# Fitting a nanobody to the surface of a DUF427 protein

The surface this nanobody covers is a patchwork of strands and loops, with tyrosines and a tryptophan set among threonines and charged side chains. It belongs to a DUF427 domain-containing protein from Actinomycetes. However plausible they look, the structures and binding effects here are computed, not measured.

Target sequence: MTAGHRITVEKGTEHVRVVHGDQVLADTDRPLVLRETGLPVRYYIPAEDVRLDLLTPSDTHTYCPFKGTASYWSLPDAADLVWAYPDPKPEVAEIKDHLCFYEVEITD

Starting nanobody: QLQLVESGGGLVQAGGSMRLSCAASRNVAYVEIGWHRQAPGKQRELVAKIAYKTPDYADSVKGRFTISRDNTKNTVYLQMNSLKVEDTAVYYCAALPPGGYTPYWGQGTQVTVSS

Here is the predicted structure of the unmutated complex.
Amino acid sequence: MTAGHRITVEKGTEHVRVVHGDQVLADTDRPLVLRETGLPVRYYIPAEDVRLDLLTPSDTHTYCPFKGTASYWSLPDAADLVWAYPDPKPEVAEIKDHLCFYEVEITD
Amino acid sequence: QLQLVESGGGLVQAGGSMRLSCAASRNVAYVEIGWHRQAPGKQRELVAKIAYKTPDYADSVKGRFTISRDNTKNTVYLQMNSLKVEDTAVYYCAALPPGGYTPYWGQGTQVTVSS
Repeated sequence: MTAGHRITVEKGTEHVRVVHGDQVLADTDRPLVLRETGLPVRYYIPAEDVRLDLLTPSDTHTYCPFKGTASYWSLPDAADLVWAYPDPKPEVAEIKDHLCFYEVEITD
Repeated sequence: QLQLVESGGGLVQAGGSMRLSCAASRNVAYVEIGWHRQAPGKQRELVAKIAYKTPDYADSVKGRFTISRDNTKNTVYLQMNSLKVEDTAVYYCAALPPGGYTPYWGQGTQVTVSS
């Protein structure tokens, strides 16, 4: 257990939507809400609710000692705005098969 | 892979101005870009960062330094005005993609402020 660093993952009750330009990229009633020490709240969206056909895989990869290795996706005017952890560390295993966007809309 | 190249450092008199540039190898509109500095014998410290459209500054540089981004050139700038001798340091550009934890670092550029 790392001192002072905490991650929680909970099923969210929010309706989460992602729009870029005129295109809806993601729309879900089943977000996971990830809360992490010192970071903004993040919404992880089930892959089946994401328009992956509109996104381009990126060669960017980053490592988080708490979540694992992130893979990224891009749009032509917005590199690396979407990420996921294909093999998340056990403590956050729930985020497998979910994608996270830099910004989301929360609708009621 | 994302690469960062700093430029613009050098020698300047106290009270002067200097602009640093950080050129990225690809679009960084949604990547947090920051400038850090390390003076001799001190730890590296954050100077300024920009996440999307929102800049943030260390208290020691507020009102004197301005961070800005030109996404058409994939470049982030640090405009440094009213320079002081204590601003002397190696300045590093850092890029942190939104899912990342450890930033990508540039090579650093020396800034020396003479009295």

Residues are numbered sequentially along each chain, without an antibody numbering scheme. Of the nanobody's binding loops, CDR1 starts out against target S58 to T60 and the stretch around target A79, while CDR2 meets target Y102. CDR3 lies across target T62, F66, Y72 and W83.

Each candidate carries script-chosen swaps made on the template, meaning the best design so far. Swaps carry forward only when a candidate becomes the new template.

## The aromatic patch around target Y102

Q: What does N27->W/Y52->V/P98->H do to the predicted strength of the complex?

A: It weakens it greatly. In the template, binder N27 hydrogen-bonds to the backbone of target A79, binder Y52 rests on target Y102, and binder P98 nestles among target Y72, W83 and Y102. The candidate has no reliable modelled position on the target, so the new contacts are unknown.

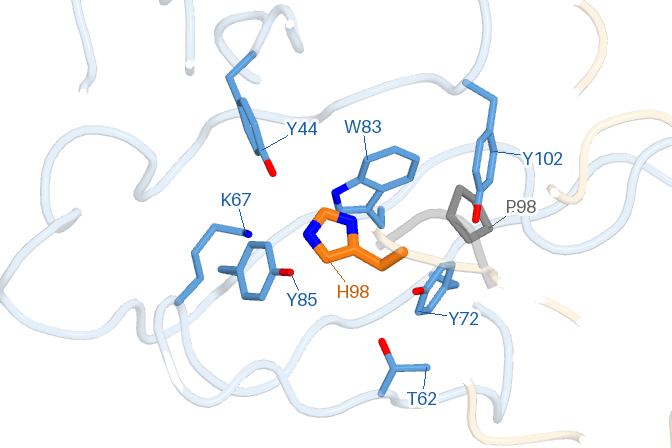
P98->H beside target Y72, W83 and Y102, with the old side chain gray, the new one orange and target residues blue. Throughout, dashed lines are the polar contacts of just the one model drawn; a bond that most other predictions lack is treated as absent in the text.

Q: If the binder carried Y30->L/Y52->L/Y101->L, would its predicted binding get stronger?

A: No, it is expected to weaken sharply. These tyrosines cover target A78, L81 and Y102, along with target C64 to F66. Leucine is hydrophobic but lacks their broad ring, which may explain why no convincing complex emerges.

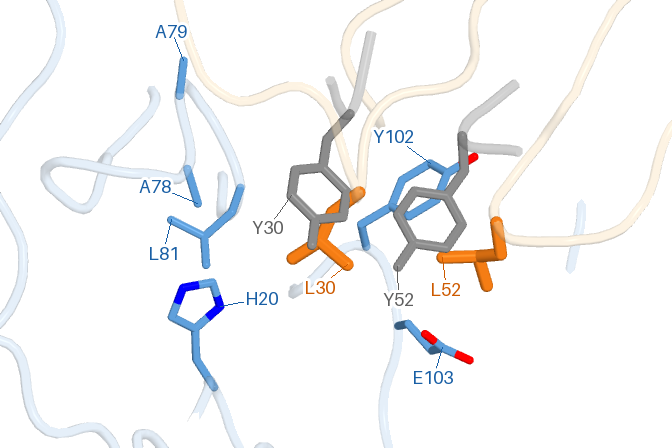
Y30->L/Y52->L near target A78, L81 and Y102.

Q: Can I order A51->I without expecting to lose binding?

A: No, predicted binding drops. Binder A51, in CDR2, only grazes target Y102. Isoleucine might be too bulky in this setting, but without a trustworthy structure that remains a guess.

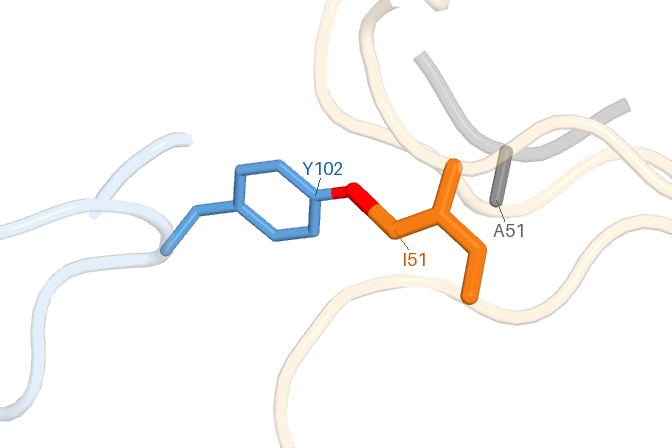
A51->I next to target Y102.

Q: How does Y30->G/Y52->R/G100->L change the modelled strength of the complex?

A: It falls steeply, and the binder's placement becomes uncertain. The swaps remove the rings lying against target Y102 and add bulk at binder G100, whose backbone hydrogen-bonds to target Y72. Their effects cannot be separated.

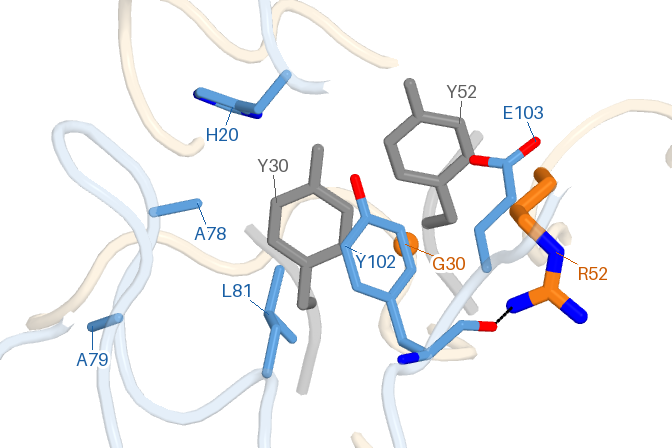
Y30->G/Y52->R with target L81, Y102 and E103.

## CDR3 and the loops beside it

Q: With K53->R/P55->T/G99->D, would predicted binding get stronger?

A: Yes, it would, and this becomes the template. Binder G99 offers only backbone hydrogen bonds to target Y72 and Y85. Aspartate keeps the former, forms salt bridges with target R42 and K67, and both touches and hydrogen-bonds to target W83 and Y85. In CDR2, R53 pairs with target E103 where lysine has no lasting partner, while position 55 stays unengaged. Complementary charges plausibly explain the gain, though no swap is isolated.

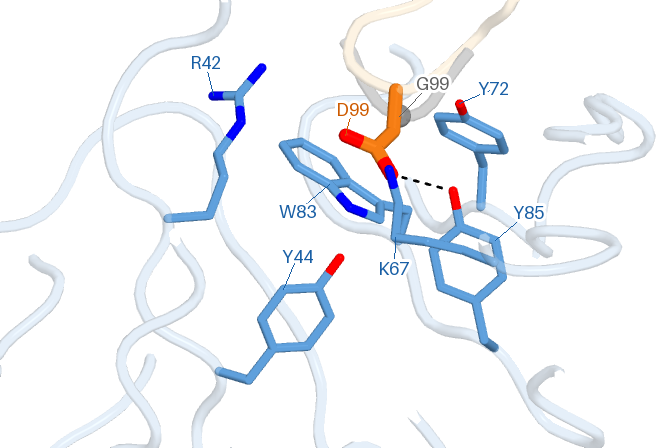
G99->D among target R42, K67, W83 and Y85.

Q: Can I order R26->N/Y52->W/R53->L and expect binding to hold?

A: No, a large loss is predicted, with no dependable structure. Binder R26 and R53 form salt bridges with target D59 and E103 respectively, which neutral replacements cannot do. Tryptophan also needs more room than the tyrosine beside target Y102.

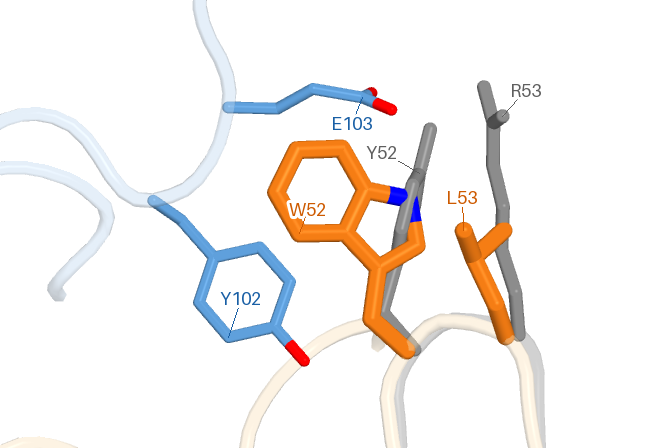
Y52->W/R53->L laid onto the earlier design's pose, beside target Y102 and E103.

Q: What does P97->Y/D99->G/G100->E do to computed binding?

A: It weakens it severely, leaving the arrangement unresolved. Binder P97 sits against target T60, T62 and Y72, and binder G100 brushes the last two. Enlarging both may distort CDR3, while glycine at 99 removes the charge that pairs with target R42 and K67.

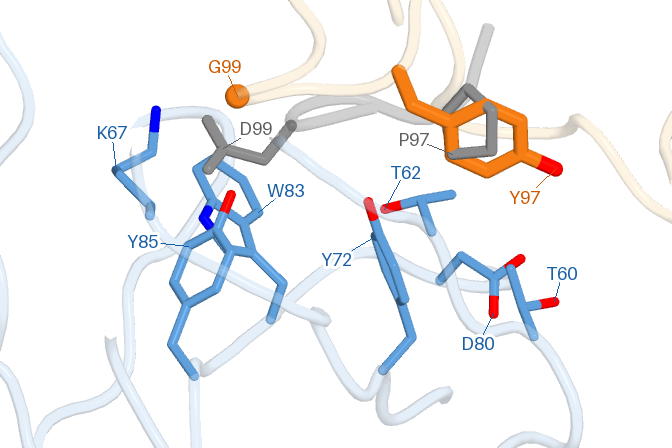
P97->Y/D99->G with target T60, T62, K67 and Y72.

Q: If the binder carried N27->W/P98->W/Y101->L, would its modelled grip tighten?

A: No, it is predicted to loosen, and the binder shifts. Its W27 only skims target A79, losing asparagine's hydrogen bonds to the backbone there. Binder W98 gives up proline's contacts with target W83 and Y102 for T60, T62 and D80, while binder L101 keeps target F66 but trades P65 for H5. The salt bridge from binder R26 to target D59 also disappears.

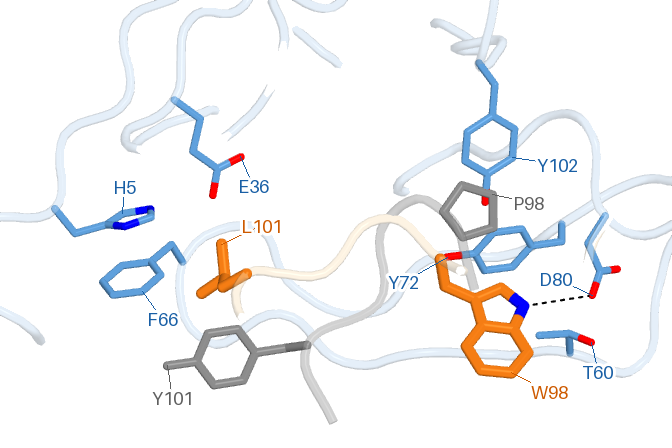
P98->W/Y101->L with target H5, T60, F66, Y72 and D80.

## From target E103 to target K67

Q: Can I order Y52->R without expecting weaker binding?

A: Yes, binding is predicted to improve, and the swap joins the template. Arginine still lies against target Y102 and adds a salt bridge to target E103, so its long stem and charged tip seem to suit this ring and acid. Meanwhile, binder D99 loses its bridge to target R42 and comes near the like-charged target E36. This swap also appeared in an earlier losing combination, a reminder that a group's result says little about each member.

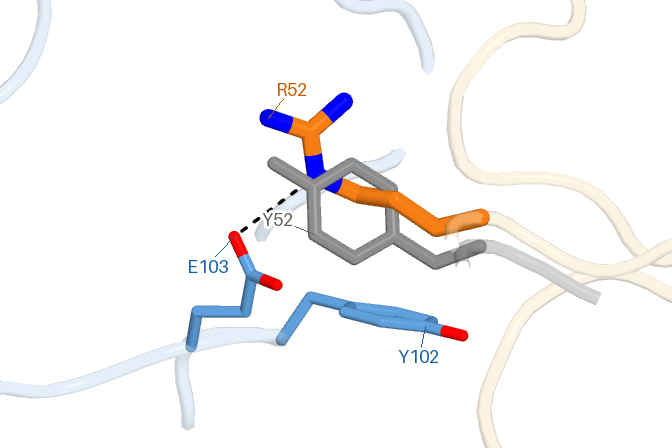
Y52->R beside target Y102 and E103.

Q: What does Y30->F/P98->E/D99->Y do to the predicted strength of the complex?

A: It weakens it greatly, and no clear binding arrangement remains. Phenylalanine keeps the ring at binder position 30, so the CDR3 swaps look more suspect. They put a charge where proline meets target D80, W83 and Y102, and remove the partner of target K67.

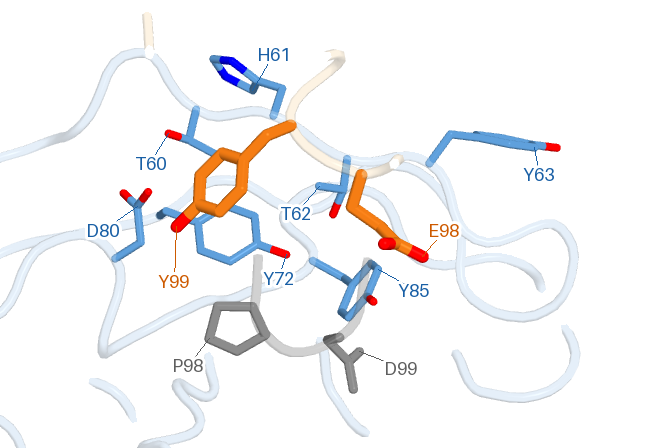
P98->E/D99->Y laid onto the earlier design's pose, with target T62, Y72, D80 and Y85.

Q: Would R26->Y/P98->F/Y104->T make predicted binding stronger?

A: No, it would be much weaker. Tyrosine cannot reproduce the salt bridges from binder R26 to target D59 and D80. Phenylalanine may crowd proline's seat by target W83, and threonine may fall short of the target H61 backbone that binder Y104 hydrogen-bonds to. The structure is too uncertain to check these ideas.

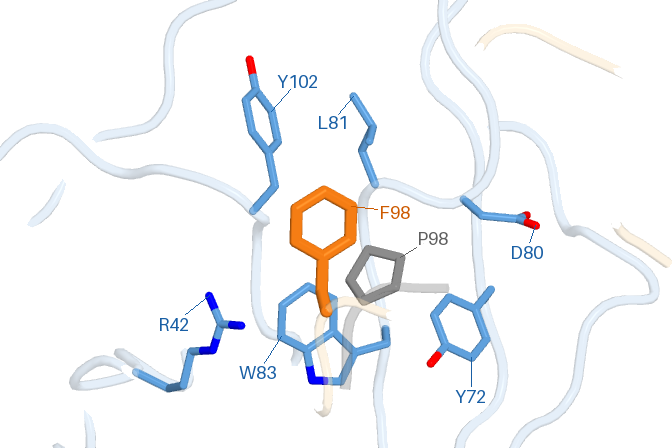
P98->F among target Y72, D80, W83 and Y102.

Q: Can I order V31->A/R53->K/D99->G and expect to keep binding?

A: No, computed binding drops. Binder A31 loses valine's faint touch on target A79, and binder K53 lets go of target E103. Glycine at 99 manages a backbone hydrogen bond to target Y85 but gives up target K67 and W83. The missing salt bridges are a likely cause.

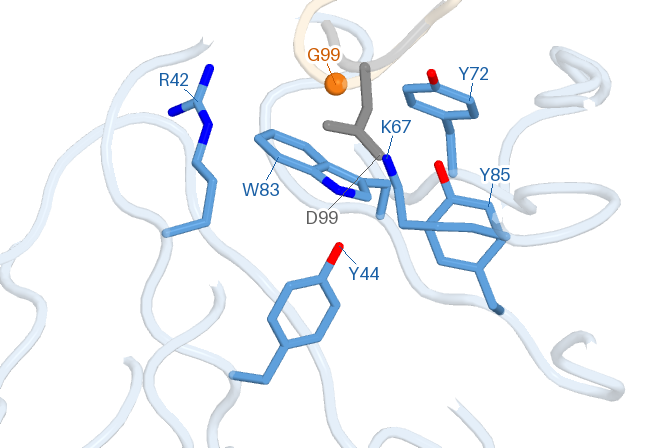
D99->G near target K67, W83 and Y85.

Q: How does R52->S/R53->K/D99->E affect the modelled complex?

A: It weakens it. Binder S52 still touches target Y102, but neither CDR2 position pairs with target E103 any longer. Glutamate at 99 retains the bridge to target K67 while losing the hydrogen bond to target W83. Either region could account for the decline.

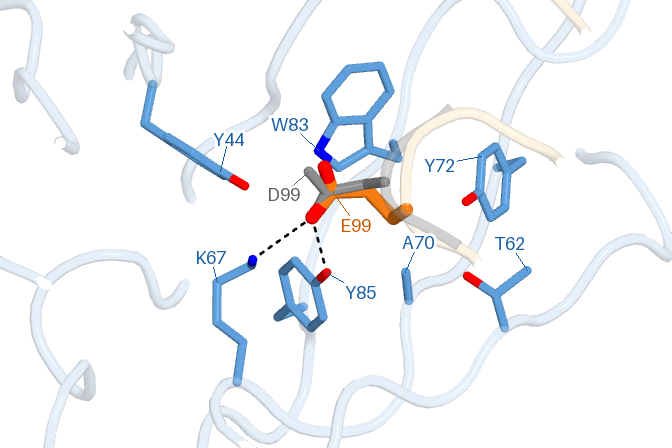
D99->E with target K67, Y72, W83 and Y85.

Q: If the binder carried N27->L/R52->N/R53->K, would its predicted binding get stronger?

A: No, it is expected to fall a long way. Binder L27 leans on target D77 and A79 but lacks asparagine's amide for bonding to their backbone. Binder N52 hydrogen-bonds to target E103 and binder K53 is unengaged, so a neutral contact replaces the salt bridges. Touching the same residues apparently does not make up for the lost chemistry.

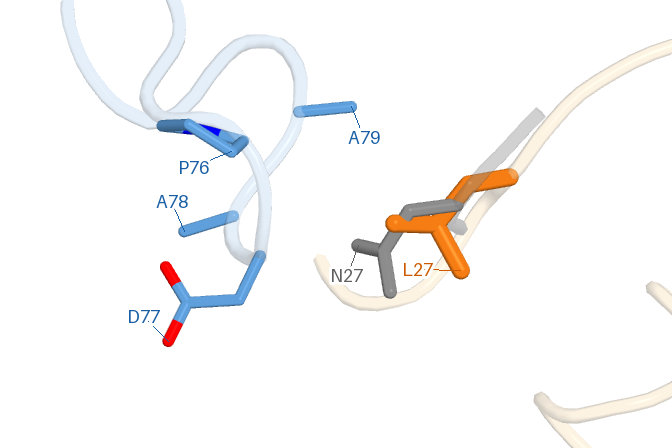
N27->L beside target D77, A78 and A79.

## CDR3 across the target's threonines and rings

Q: Can I order A51->I/G100->S/Y104->F without expecting to lose binding?

A: Yes, predicted binding improves, making this the template. Binder I51 and S100 turn glancing contacts into closer ones with target Y102 and T62 respectively. Binder F104 exchanges a hydrogen bond to the target H61 backbone for a seat on target T60 and T62, and binder Y101 gains target H5 and L39. Better packing may outweigh the losses, which include the bridge from binder R53 to target E103. Since A51->I alone hurts the starting design, its effect may depend on its surroundings.

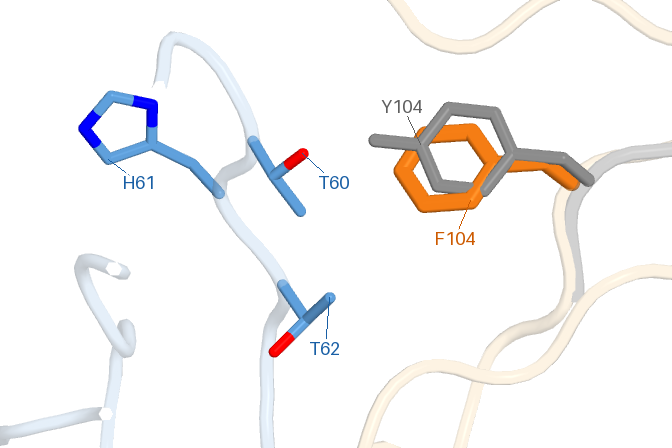
Y104->F against target T60, H61 and T62.

Q: What does D99->L do to predicted binding strength?

A: It cuts it drastically, and the binder cannot be placed reliably. Leucine has roughly aspartate's shape, but its side chain can neither pair with target K67 nor hydrogen-bond to target W83 and Y85. Despite the surrounding rings, this spot appears to need a polar group.

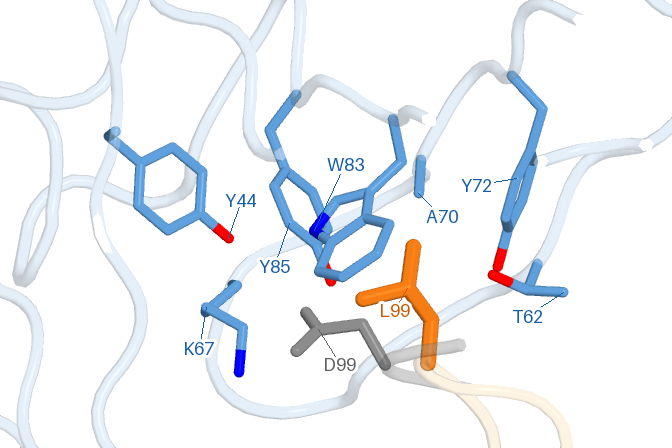
D99->L among target K67, W83 and Y85.

Q: Would D99->Q strengthen the modelled binding?

A: No, a large drop is predicted. Glutamine hydrogen-bonds to target K67 and Y85 and rests against the nearby rings, but loses the salt bridge and the hydrogen bond to target W83. Neighbouring CDR3 contacts slip too. Polarity alone seems insufficient, with charge and perhaps length mattering as well.

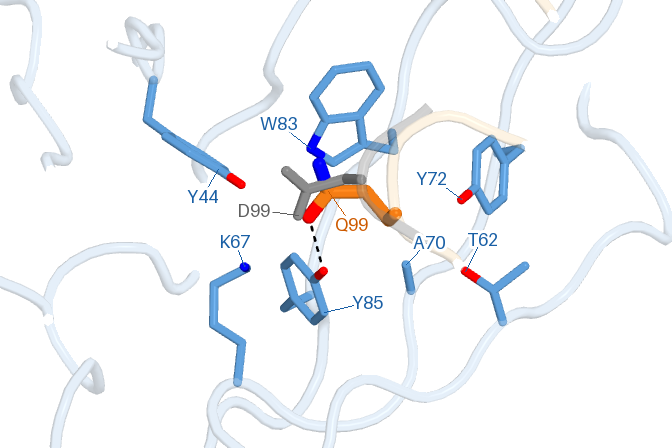
D99->Q with target K67, Y72, W83 and Y85.

Q: Can I order I51->V/P97->Y/S100->G and expect binding to hold?

A: No, predicted binding declines. Binder Y97 keeps proline's partners and adds a hydrogen bond to target D80. However, the smaller V51 and G100 lose their hold on target Y102 and T62, while binder R52 comes off target Y102 and binder F104 off target T60. One richer contact may not repay these scattered losses.

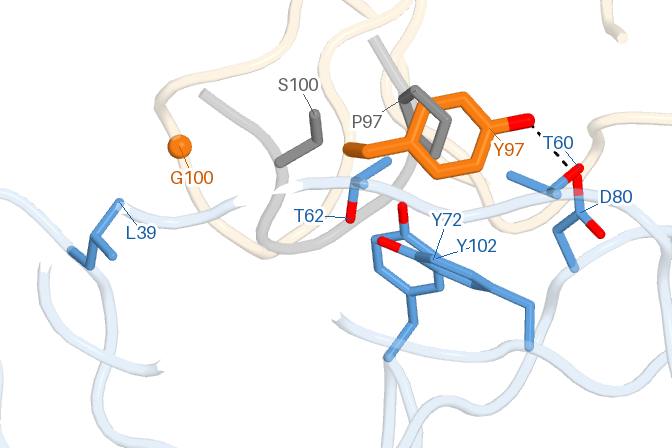
P97->Y/S100->G near target T60, T62, Y72 and D80.

## The whole interface

The best design carries A51->I/Y52->R/K53->R/P55->T/G99->D/G100->S/Y104->F. It is predicted to bind far better than the start, with moderate confidence in the modelled interface.

Final sequence: QLQLVESGGGLVQAGGSMRLSCAASRNVAYVEIGWHRQAPGKQRELVAKIIRRTTDYADSVKGRFTISRDNTKNTVYLQMNSLKVEDTAVYYCAALPPDSYTPFWGQGTQVTVSS

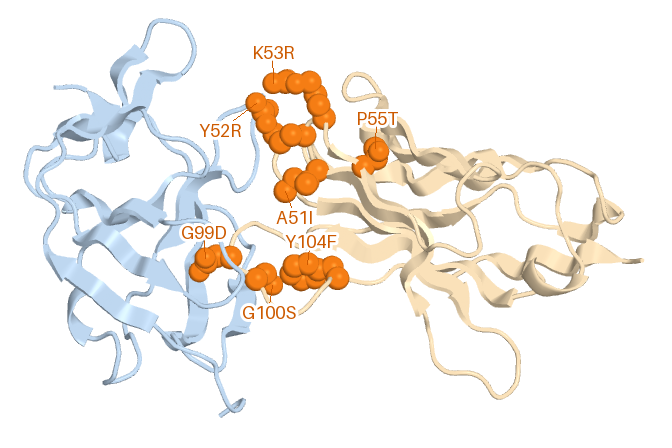
The final complex, with the target pale blue, the binder pale orange and side chains that differ from the start as orange spheres.

The predictions most clearly favor aspartate at binder position 99, facing target K67, W83 and Y85, and arginine at binder position 52, spanning target Y102 and E103. Single swaps support both.

Evidence elsewhere comes from combinations. In CDR3, it favors compact prolines at 97 and 98, tyrosine at 101 over target F66, and serine at 100 and phenylalanine at 104 by target T62. In CDR1, it favors R26 for the acidic target D59, N27 for bonding to the target backbone, and the ring of Y30 against target L81 and Y102. Binder I51 fits the final setting, while binder R53 and T55 end without steady contacts.

The predictions argue against neutralizing position 99, removing the positive charge facing target E103, or putting large side chains at binder position 98, although that position only changes alongside others. Overall, they favor a CDR3 that lies closely over the target's rings and threonines, with opposite charges meeting target D59, K67 and E103.